# Side-chain recognition between a nanobody and a YozE domain

The target was a YozE SAM-like domain-containing protein from Aerococcus, possibly one domain of the full protein, and the binder was a 123-residue nanobody. All structures and binding effects described here were computed, not measured.

Target sequence: MSLSFYRYVERFRGRGSLESDQKEAFADLVYRDLDFPRDSKEFDEISRYIEGHSDYADYISCFDDLWQAYDYEQG

Starting nanobody: QVQLVETGGGLVQAGGSLRLSCVASGGTDLIKITGWFRQAPGKERDFVAGIIIKNGHTYYQDSVKGRFTISRDNAKNTVYLQMNSLKPEDTAVYYCKALVPLSYYSSSFYSVWGRGTLVTVSS

The two are predicted to dock like this:
């Protein structure tokens, strides 16, 4: 069962959660970002993308947590 | 290094409850996530639930949301899975799994697995 990171994050998209839920906000940003590497399963590719795009600056800690959860779930 | 031991499995009727425990020993300060997978006969291991140790954030497979609750007791190095409203399809061997970095600052991780505890839910 191997999902791309994009597909994993999709599960956290806006479902009426409070704004303080950074997972939901990050997932909604990723969904709207048409340039996001949607097929990628590679940390280095996604990490470089996120570090290179200022829209994600407030979500670095959230990304790290979600990547760890994604890696945990896949393995 | 890190070792995990599961307890709490058994036979229970549908609609019943069980609480699984996963006790970690060894280099437990490094564990990033602890959680549960399950494997029914003839199937792959499937994710059930996980908890990020440092901040307590929880993650659940959709099929168990609202029925299962994962929690931690850091003083006892223990993670619990409270399973309520059990169904026959929850029958599986439940494995505790920990995600551990290769070193303190490493971005590479390895998995530690327990040996599993059997949960059987009869109709």
């Amino acid at each position: 069962m191997s999902l791309s990171f994009y597909r994993y994050v999709e599960r956290f998209r806006g479902r009426g959660s409070l704004e303080s839920d950074q997972k939901e906000a990050f997932a909604d940003l990723v969904y709207r970002d048409l340039d996001f590497p949607r097929d990628s399963k590679e940390f280095d590719e996604i990490s470089r993308y996120i570090e290179g795009h200022s829209d994600y600056a407030d979500y670095i800690s959230c990304f790290d947590d979600l990547w760890q959860a994604y890696d945990y779930e896949q393995g | 290094q890190v070792q995990l031991v599961e307890t709490g499995g058994g036979l229970v009727q549908a609609g019943g409850s069980l609480r699984l425990s996963c006790v970690a020993s060894g280099g437990t300060d490094l564990i990033k996530i602890t959680g549960w997978f399950r494997q029914a006969p003839g199937k792959e291991r499937d994710f059930v639930a996980g908890i990020i140790i440092k901040n307590g954030h929880t993650y659940y497979q959709d099929s168990v949301k609202g029925r299962f609750t994962i929690s931690r007791d850091n003083a006892k190095n223990t993670v619990y899975l409270q399973m309520n409203s059990l169904k026959p399809e929850d029958t599986a061997v439940y494995y505790c799994k920990a995600l551990v970095p290769l070193s303190y600052y490493s971005s590479s991780f390895y998995s530690v697995w327990g040996r599993g505890t059997l949960v059987t839910v009869s109709s």

Residues are numbered sequentially along each chain, without an antibody numbering scheme.

The starting design sat against a helical stretch of the target and gathered around its Tyr72. The nanobody's Ile33, Phe37, Phe47, Lys97 and Leu99 packed against that residue, while Gly35, Trp36 and Lys97 made backbone hydrogen bonds with it. In CDR2, Ile52 and Asn55 met target Asp65, and Tyr59 lay against target Phe12, Lys23 and Ala69. The nanobody's Lys65 stood near the like-charged target Arg15.

Each variant was compared with its parent, the best design up to that point.

## 1. Tyr59 to Trp and Leu99 to Ala

Relative to the starting design, the variant with Tyr59 to Trp in CDR2 and Leu99 to Ala in CDR3 was predicted to bind better. Trp59 left target Phe12 and Lys23, kept Ala69, reached Tyr72 and hydrogen-bonded to Glu73, as an indole NH can. Ala99 still touched target Tyr72. The nanobody's Ile52 and His57 gained packing against target Gln68 and Asp65, respectively, although Trp36 lost its backbone hydrogen bond. Neither substitution could be credited alone, and both were carried forward.

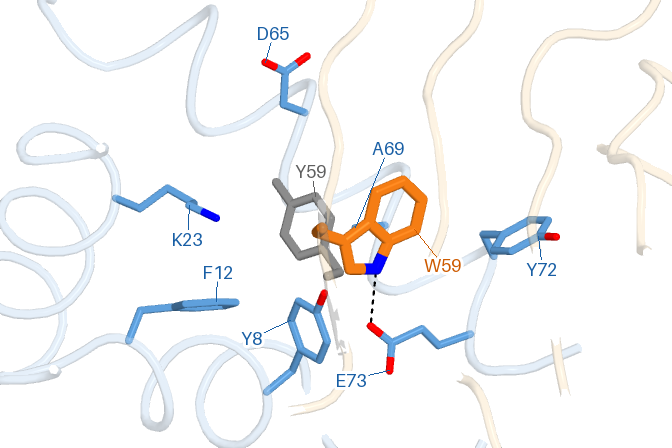
Tyr59 to Trp, with the old side chain gray, the new one orange and target residues, including Phe12, Lys23, Tyr72 and Glu73, blue. Dashes in these pictures mark polar contacts in a single prediction; a bond that most other predictions lack is treated as absent in the text.

## 2. Ile33 to Trp, Lys97 to Thr and Ser111 to Leu

Given Ile33 to Trp, Lys97 to Thr and Ser111 to Leu, binding was expected to be greatly diminished. No reliable pose emerged. Ile33 in CDR1 had packed against target Gln68 and Tyr72, Lys97 in CDR3 had both packed and hydrogen-bonded with Tyr72, and Ser111 had only grazed target Gly75. Tryptophan may have crowded the site, or threonine may have lacked lysine's reach. The parent was retained.

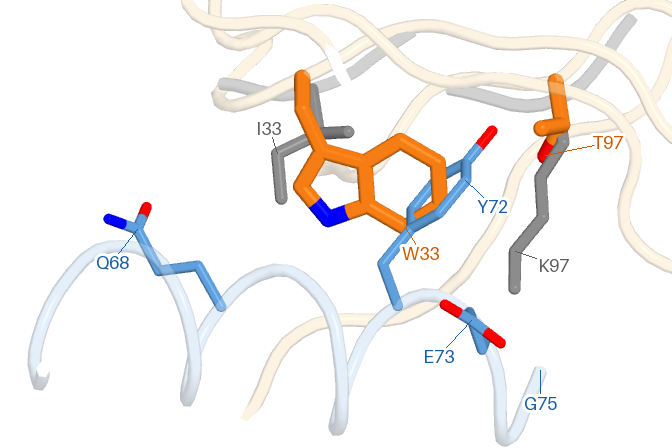
Ile33 to Trp and Lys97 to Thr, laid onto the parent's pose beside target Gln68, Tyr72, Glu73 and Gly75.

## 3. His57 to Asn and Ala99 to Leu

After His57 to Asn and Ala99 to Leu, the computed affinity was lower. His57 in CDR2 had rested against target Lys23 and Asp65, whereas the smaller asparagine only brushed Asp65. Leu99 found no partner beyond target Tyr72, which alanine already touched, and the nanobody's Ile52 lost target Gln68. Packing appeared to have been given up without compensation, and neither substitution was kept.

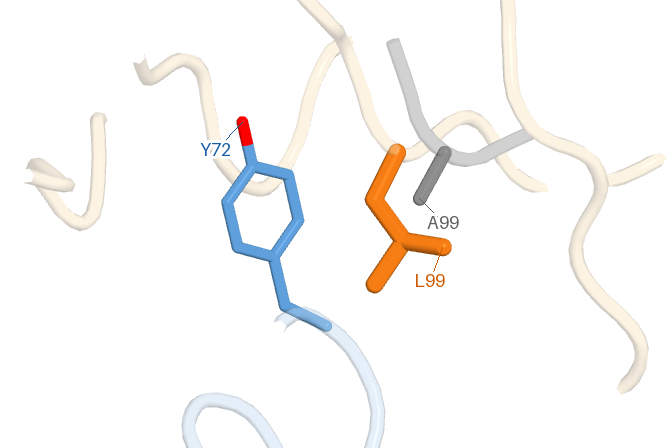
Ala99 to Leu beside target Tyr72.

## 4. Trp59 to Tyr and Ser107 to Trp

With Trp59 to Tyr and Ser107 to Trp engineered in, the nanobody was modelled as a looser partner. Tyr59 returned to target Phe12 and Lys23, surrendering the contacts with Tyr72 and Glu73. In CDR3, where serine had made no lasting contact, Trp107 reached target Phe43, Asp64 and Gln68. The nanobody's Ile52 and His57, however, lost their packing on target Gln68 and Asp65. The losses apparently outweighed the new surface, and the parent stood.

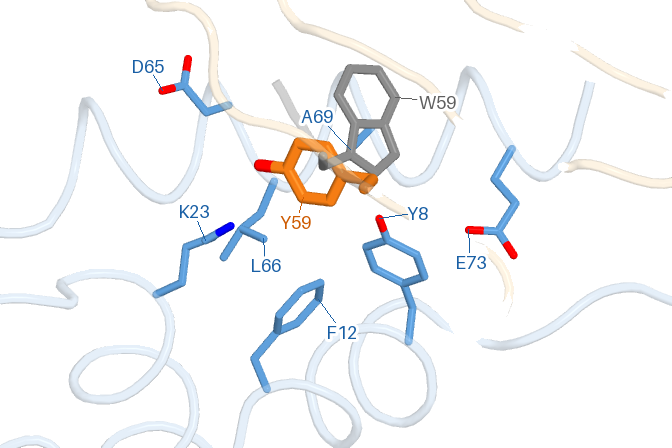
Trp59 to Tyr among target Phe12, Lys23, Ala69 and Glu73.

## 5. Thr34 to Met and Ala99 to Leu

Against the parent, Thr34 to Met with Ala99 to Leu was predicted to give a poorer binder. Residue 34 in CDR1 only skimmed target Tyr72 in either form, and Leu99 added no new partner. The nanobody's Lys54 gained a salt bridge to target Asp65, but Ile52 and His57 again lost packing. The added hydrophobic bulk seemed to find little to bury, and the variant was dropped.

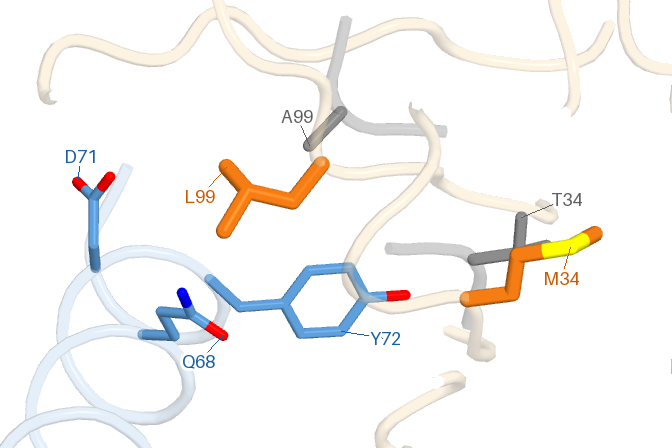
Ala99 to Leu and Thr34 to Met near target Gln68, Asp71 and Tyr72.

## 6. Ile33 to Val, Trp59 to Tyr and Ser107 to Trp

Compared with the parent, the combination of Ile33 to Val, Trp59 to Tyr and Ser107 to Trp was predicted to bind better. Val33 kept target Tyr72 but released Gln68, and Tyr59 moved back to target Phe12 and Lys23. Trp107 packed against target Phe43, Asp64, Trp67 and Gln68, a partly aromatic patch suited to a broad ring. The nanobody's His57 exchanged packing on target Asp65 for a hydrogen bond.

This variant differed from variant 4 only at position 33, so valine made the difference in this setting. Removing a methyl group may have let Trp107 settle against target Trp67. All three substitutions entered the new parent.

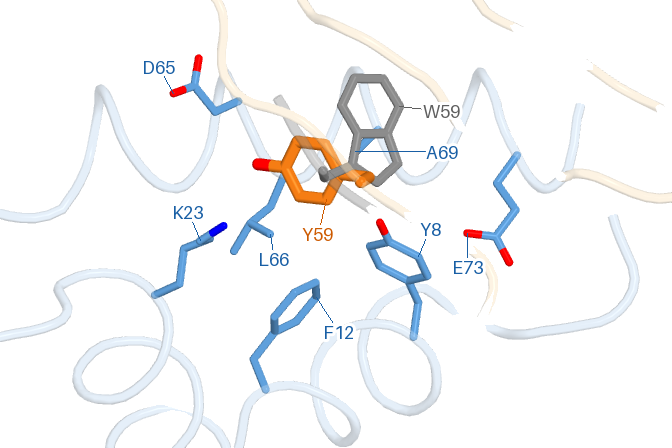
Trp59 to Tyr with target Phe12, Lys23, Leu66 and Ala69.

## 7. Thr34 to Lys and Gly35 to Pro

Given Thr34 to Lys and Gly35 to Pro in CDR1, the model expected severely weakened binding. The complex could not be placed with confidence. Thr34 had been marginal, but Gly35 had made a backbone hydrogen bond to target Tyr72. Proline lacks an amide hydrogen and constrains the chain, either of which could have disturbed that approach, though lysine may have contributed. The parent was unchanged.

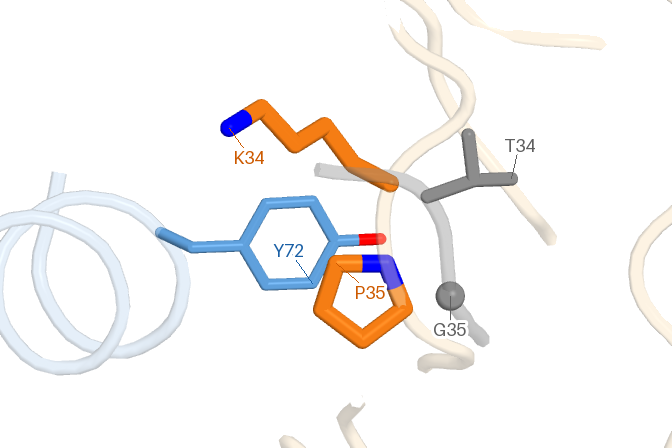
Thr34 to Lys and Gly35 to Pro, superposed on the parent's pose at target Tyr72.

## 8. Gly35 to Thr, Tyr59 to Glu and Phe109 to Ile

After Gly35 to Thr, Tyr59 to Glu and Phe109 to Ile, the predicted affinity was far lower. No dependable pose remained. Threonine added a branched side chain where the backbone met target Tyr72. Glutamate replaced the ring lying against target Phe12, Lys23 and Ala69, bringing negative charge toward an acidic helix. Isoleucine removed the CDR3 ring that had rested on target Asp71. Any of these could have been responsible, and none was kept.

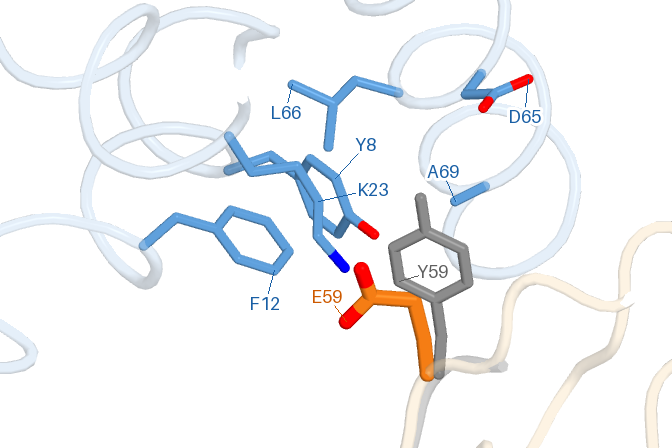
Tyr59 to Glu, laid onto the parent's pose near target Phe12, Lys23, Asp65 and Ala69.

## 9. Asn55 to Arg, Tyr59 to Asn and Phe109 to Tyr

With Asn55 to Arg, Tyr59 to Asn and Phe109 to Tyr introduced, the nanobody was computed to be a much looser partner. Its position became uncertain. Asn55 had hydrogen-bonded to target Asp65, and arginine, though complementary in charge, may have been too long. Position 59 again lost its aromatic surface, while position 109 acquired a hydroxyl where it had met target Asp71. The effects could not be separated, and the variant was set aside.

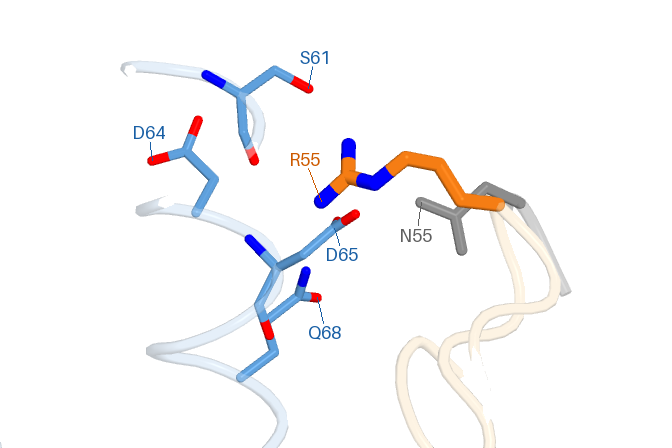
Asn55 to Arg, placed on the parent's pose beside target Ser61, Asp64, Asp65 and Gln68.

## 10. Thr34 to Asn and Gly35 to Asn

Against the parent, Thr34 to Asn with Gly35 to Asn was predicted to leave a far poorer binder. No credible pose was found. Unlike proline, asparagine retains the amide hydrogen, so the likelier difficulty at position 35 was a lack of room for a side chain beside target Tyr72. The change at the lightly engaged position 34 prevented a firm conclusion. The parent stayed.

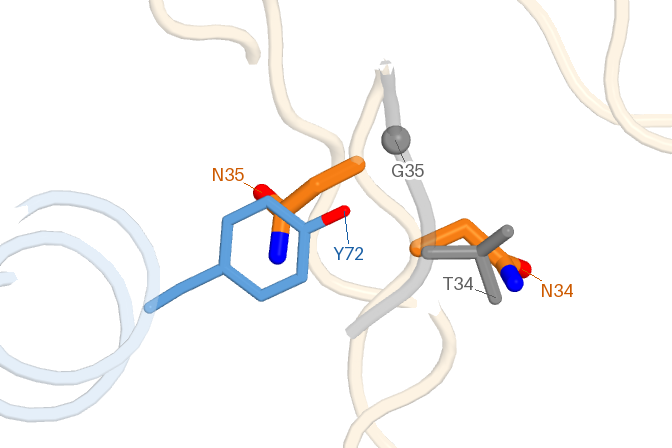
Gly35 to Asn and Thr34 to Asn, overlaid on the parent's pose at target Tyr72.

## 11. Lys32 to Ser and Val33 to Phe

Relative to the parent, the variant with Lys32 to Ser and Val33 to Phe was predicted to bind far worse. It adopted a different pose. Lys32 had grazed target Gln68 and Val33 had packed on Tyr72; now Ser32 grazed target Ser61 and Phe33 lay against Ile60 and Ser61. As in variant 2, an aromatic ring may not have fitted at position 33 in the original arrangement. Both substitutions were discarded.

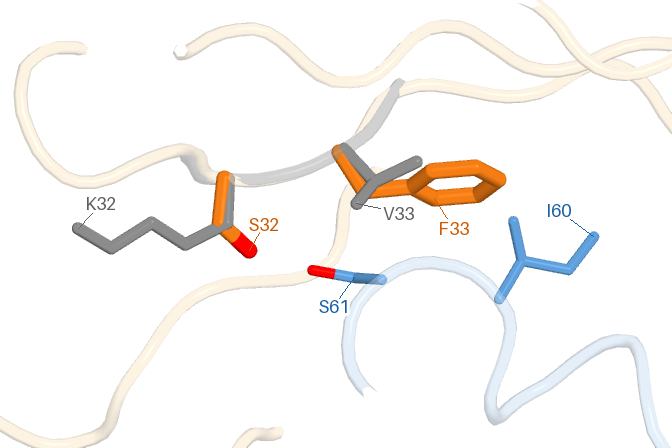
Val33 to Phe and Lys32 to Ser near target Ile60 and Ser61, with the parent laid onto the new pose.

## 12. Val33 to Leu and Gly35 to Val

Given Val33 to Leu and Gly35 to Val, sharply diminished binding was expected. The model settled on no reliable arrangement. Both positions had contacted target Tyr72, one through its side chain and the other through its backbone. Enlarging them together plausibly crowded the tyrosine, and the parent was retained.

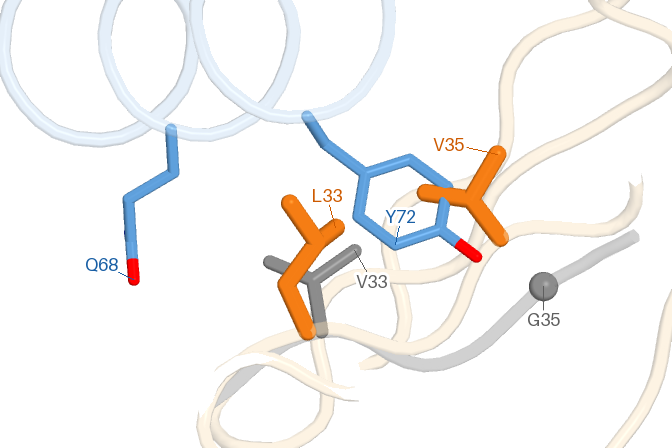
Val33 to Leu and Gly35 to Val, laid onto the parent's pose beside target Gln68 and Tyr72.

## 13. Lys32 to Arg, His57 to Asn and Ala99 to Leu

After Lys32 to Arg, His57 to Asn and Ala99 to Leu, the computed affinity was higher. Where lysine had only brushed target Gln68, Arg32 packed against it and formed a hydrogen bond, as suits a flat, donor-rich guanidinium group. Asn57 preserved the hydrogen bond to target Asp65. Leu99 extended beyond target Tyr72 to Gln68 and Asp71. The nanobody's Val33 also gained target Gln68, and Trp36 recovered its backbone hydrogen bond to Tyr72.

The same substitutions at 57 and 99 had fared worse in variant 3. Arg32, the altered parent or both may have accounted for the reversal. All three were carried forward.

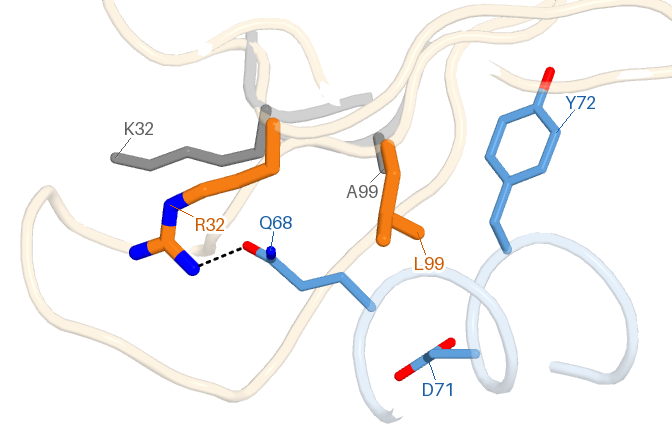
Ala99 to Leu and Lys32 to Arg with target Gln68, Asp71 and Tyr72.

## 14. Pro101 to Ala, Tyr105 to Ser and Trp107 to Arg

With Pro101 to Ala, Tyr105 to Ser and Trp107 to Arg built into CDR3, the nanobody was modelled as a far looser partner. Positions 101 and 105 made no persistent contact before or after, though they may have shaped the loop. Arg107 kept target Phe43 and formed salt bridges with Glu51 and Asp64, but lost Trp67 and Gln68. The nanobody's Arg32 and Leu99 also released target Gln68. New packing by its Phe37 on target Glu73 and Phe109 on Gln68 apparently did not compensate, and the parent stood.

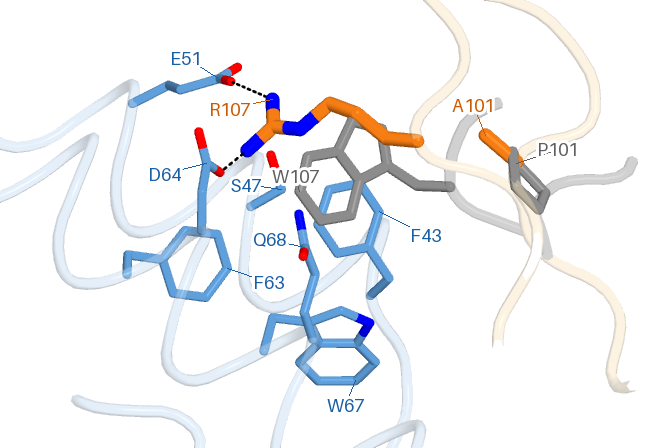
Trp107 to Arg and Pro101 to Ala, with target Phe43, Glu51, Asp64, Trp67 and Gln68.

## 15. Asn57 to Gly, Ala98 to Val and Trp107 to Arg

Against the parent, Asn57 to Gly, Ala98 to Val and Trp107 to Arg were together predicted to give a much poorer binder. Gly57 lost the hydrogen bond to target Asp65, and residue 98 in CDR3 remained at the fringe of target Tyr72. Arg107 touched target Phe43 and paired with Glu51, while Arg32 and Leu99 again lost target Gln68. The recurrence suggested that Trp107 supported its neighbours' contacts in a way that charge pairing could not. The variant was not kept.

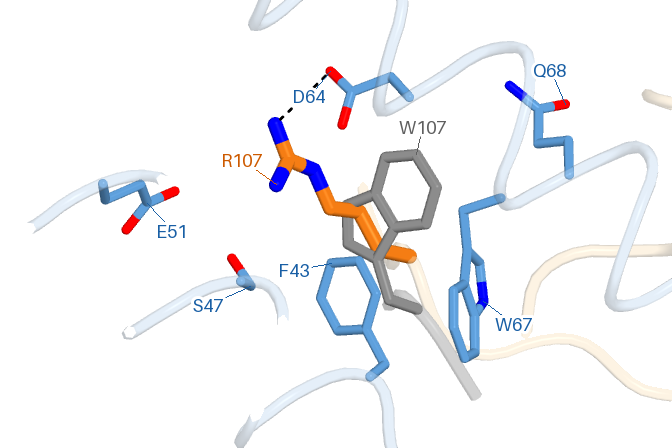
Trp107 to Arg among target Phe43, Glu51, Asp64, Trp67 and Gln68.

## 16. Gly35 to Asp and Leu99 to Ile

Relative to the parent, the variant with Gly35 to Asp and Leu99 to Ile was predicted to bind far worse. It yielded no trustworthy pose. Aspartate brought bulk and charge to the backbone contact with target Tyr72. Isoleucine, branched nearer the backbone, may also have fitted poorly where leucine had spanned target Gln68, Asp71 and Tyr72. Neither was adopted.

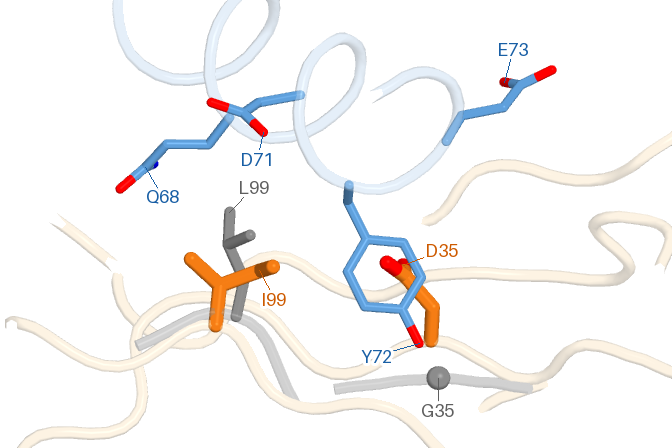
Leu99 to Ile and Gly35 to Asp, laid onto the parent's pose near target Gln68, Asp71, Tyr72 and Glu73.

## The resulting design

Variant 13 was the best overall, with a confidently modelled interface and far better predicted binding than the starting design. It carried Lys32 to Arg, Ile33 to Val, His57 to Asn and Ser107 to Trp. Positions 59 and 99 had returned to their original residues.

Final nanobody: QVQLVETGGGLVQAGGSLRLSCVASGGTDLIRVTGWFRQAPGKERDFVAGIIIKNGNTYYQDSVKGRFTISRDNAKNTVYLQMNSLKPEDTAVYYCKALVPLSYYSWSFYSVWGRGTLVTVSS

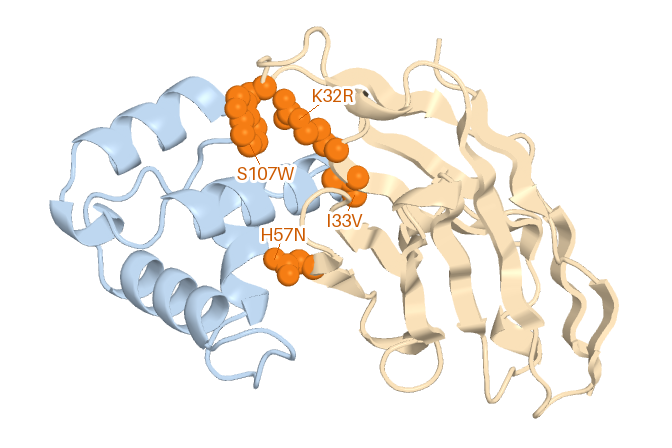
The whole final complex, with the target pale blue, the nanobody pale orange and the side chains that differ from the start as orange spheres.

## What the target asks of a binder

The predictions favored a close enclosure of target Tyr72 by the nanobody's Val33, Phe37, Phe47, Lys97 and Leu99, with backbone hydrogen bonds from Gly35, Trp36 and Lys97. Position 33 was best kept small and hydrophobic, and position 35 as glycine. Every variant replacing that glycine lost a reliable pose, although each carried other substitutions too.

Around this core, the favored design placed Trp107 on target Phe43, Asp64, Trp67 and Gln68, and an aromatic ring at 59, finally tyrosine, against target Phe12, Lys23, Leu66 and Ala69. Arg32 engaged target Gln68, Phe109 rested on target Asp71, and the short hydrogen-bonding side chains of Asn55 and Asn57 met target Asp65. Leucine at 99 appeared useful only when it also reached target Gln68 and Asp71.

The predictions argued against aromatic bulk at 33, any side chain at 35, small polar or acidic residues at 59, and arginine at 107. Despite the target's acidity, added salt bridges did not rescue variants that had lost packing.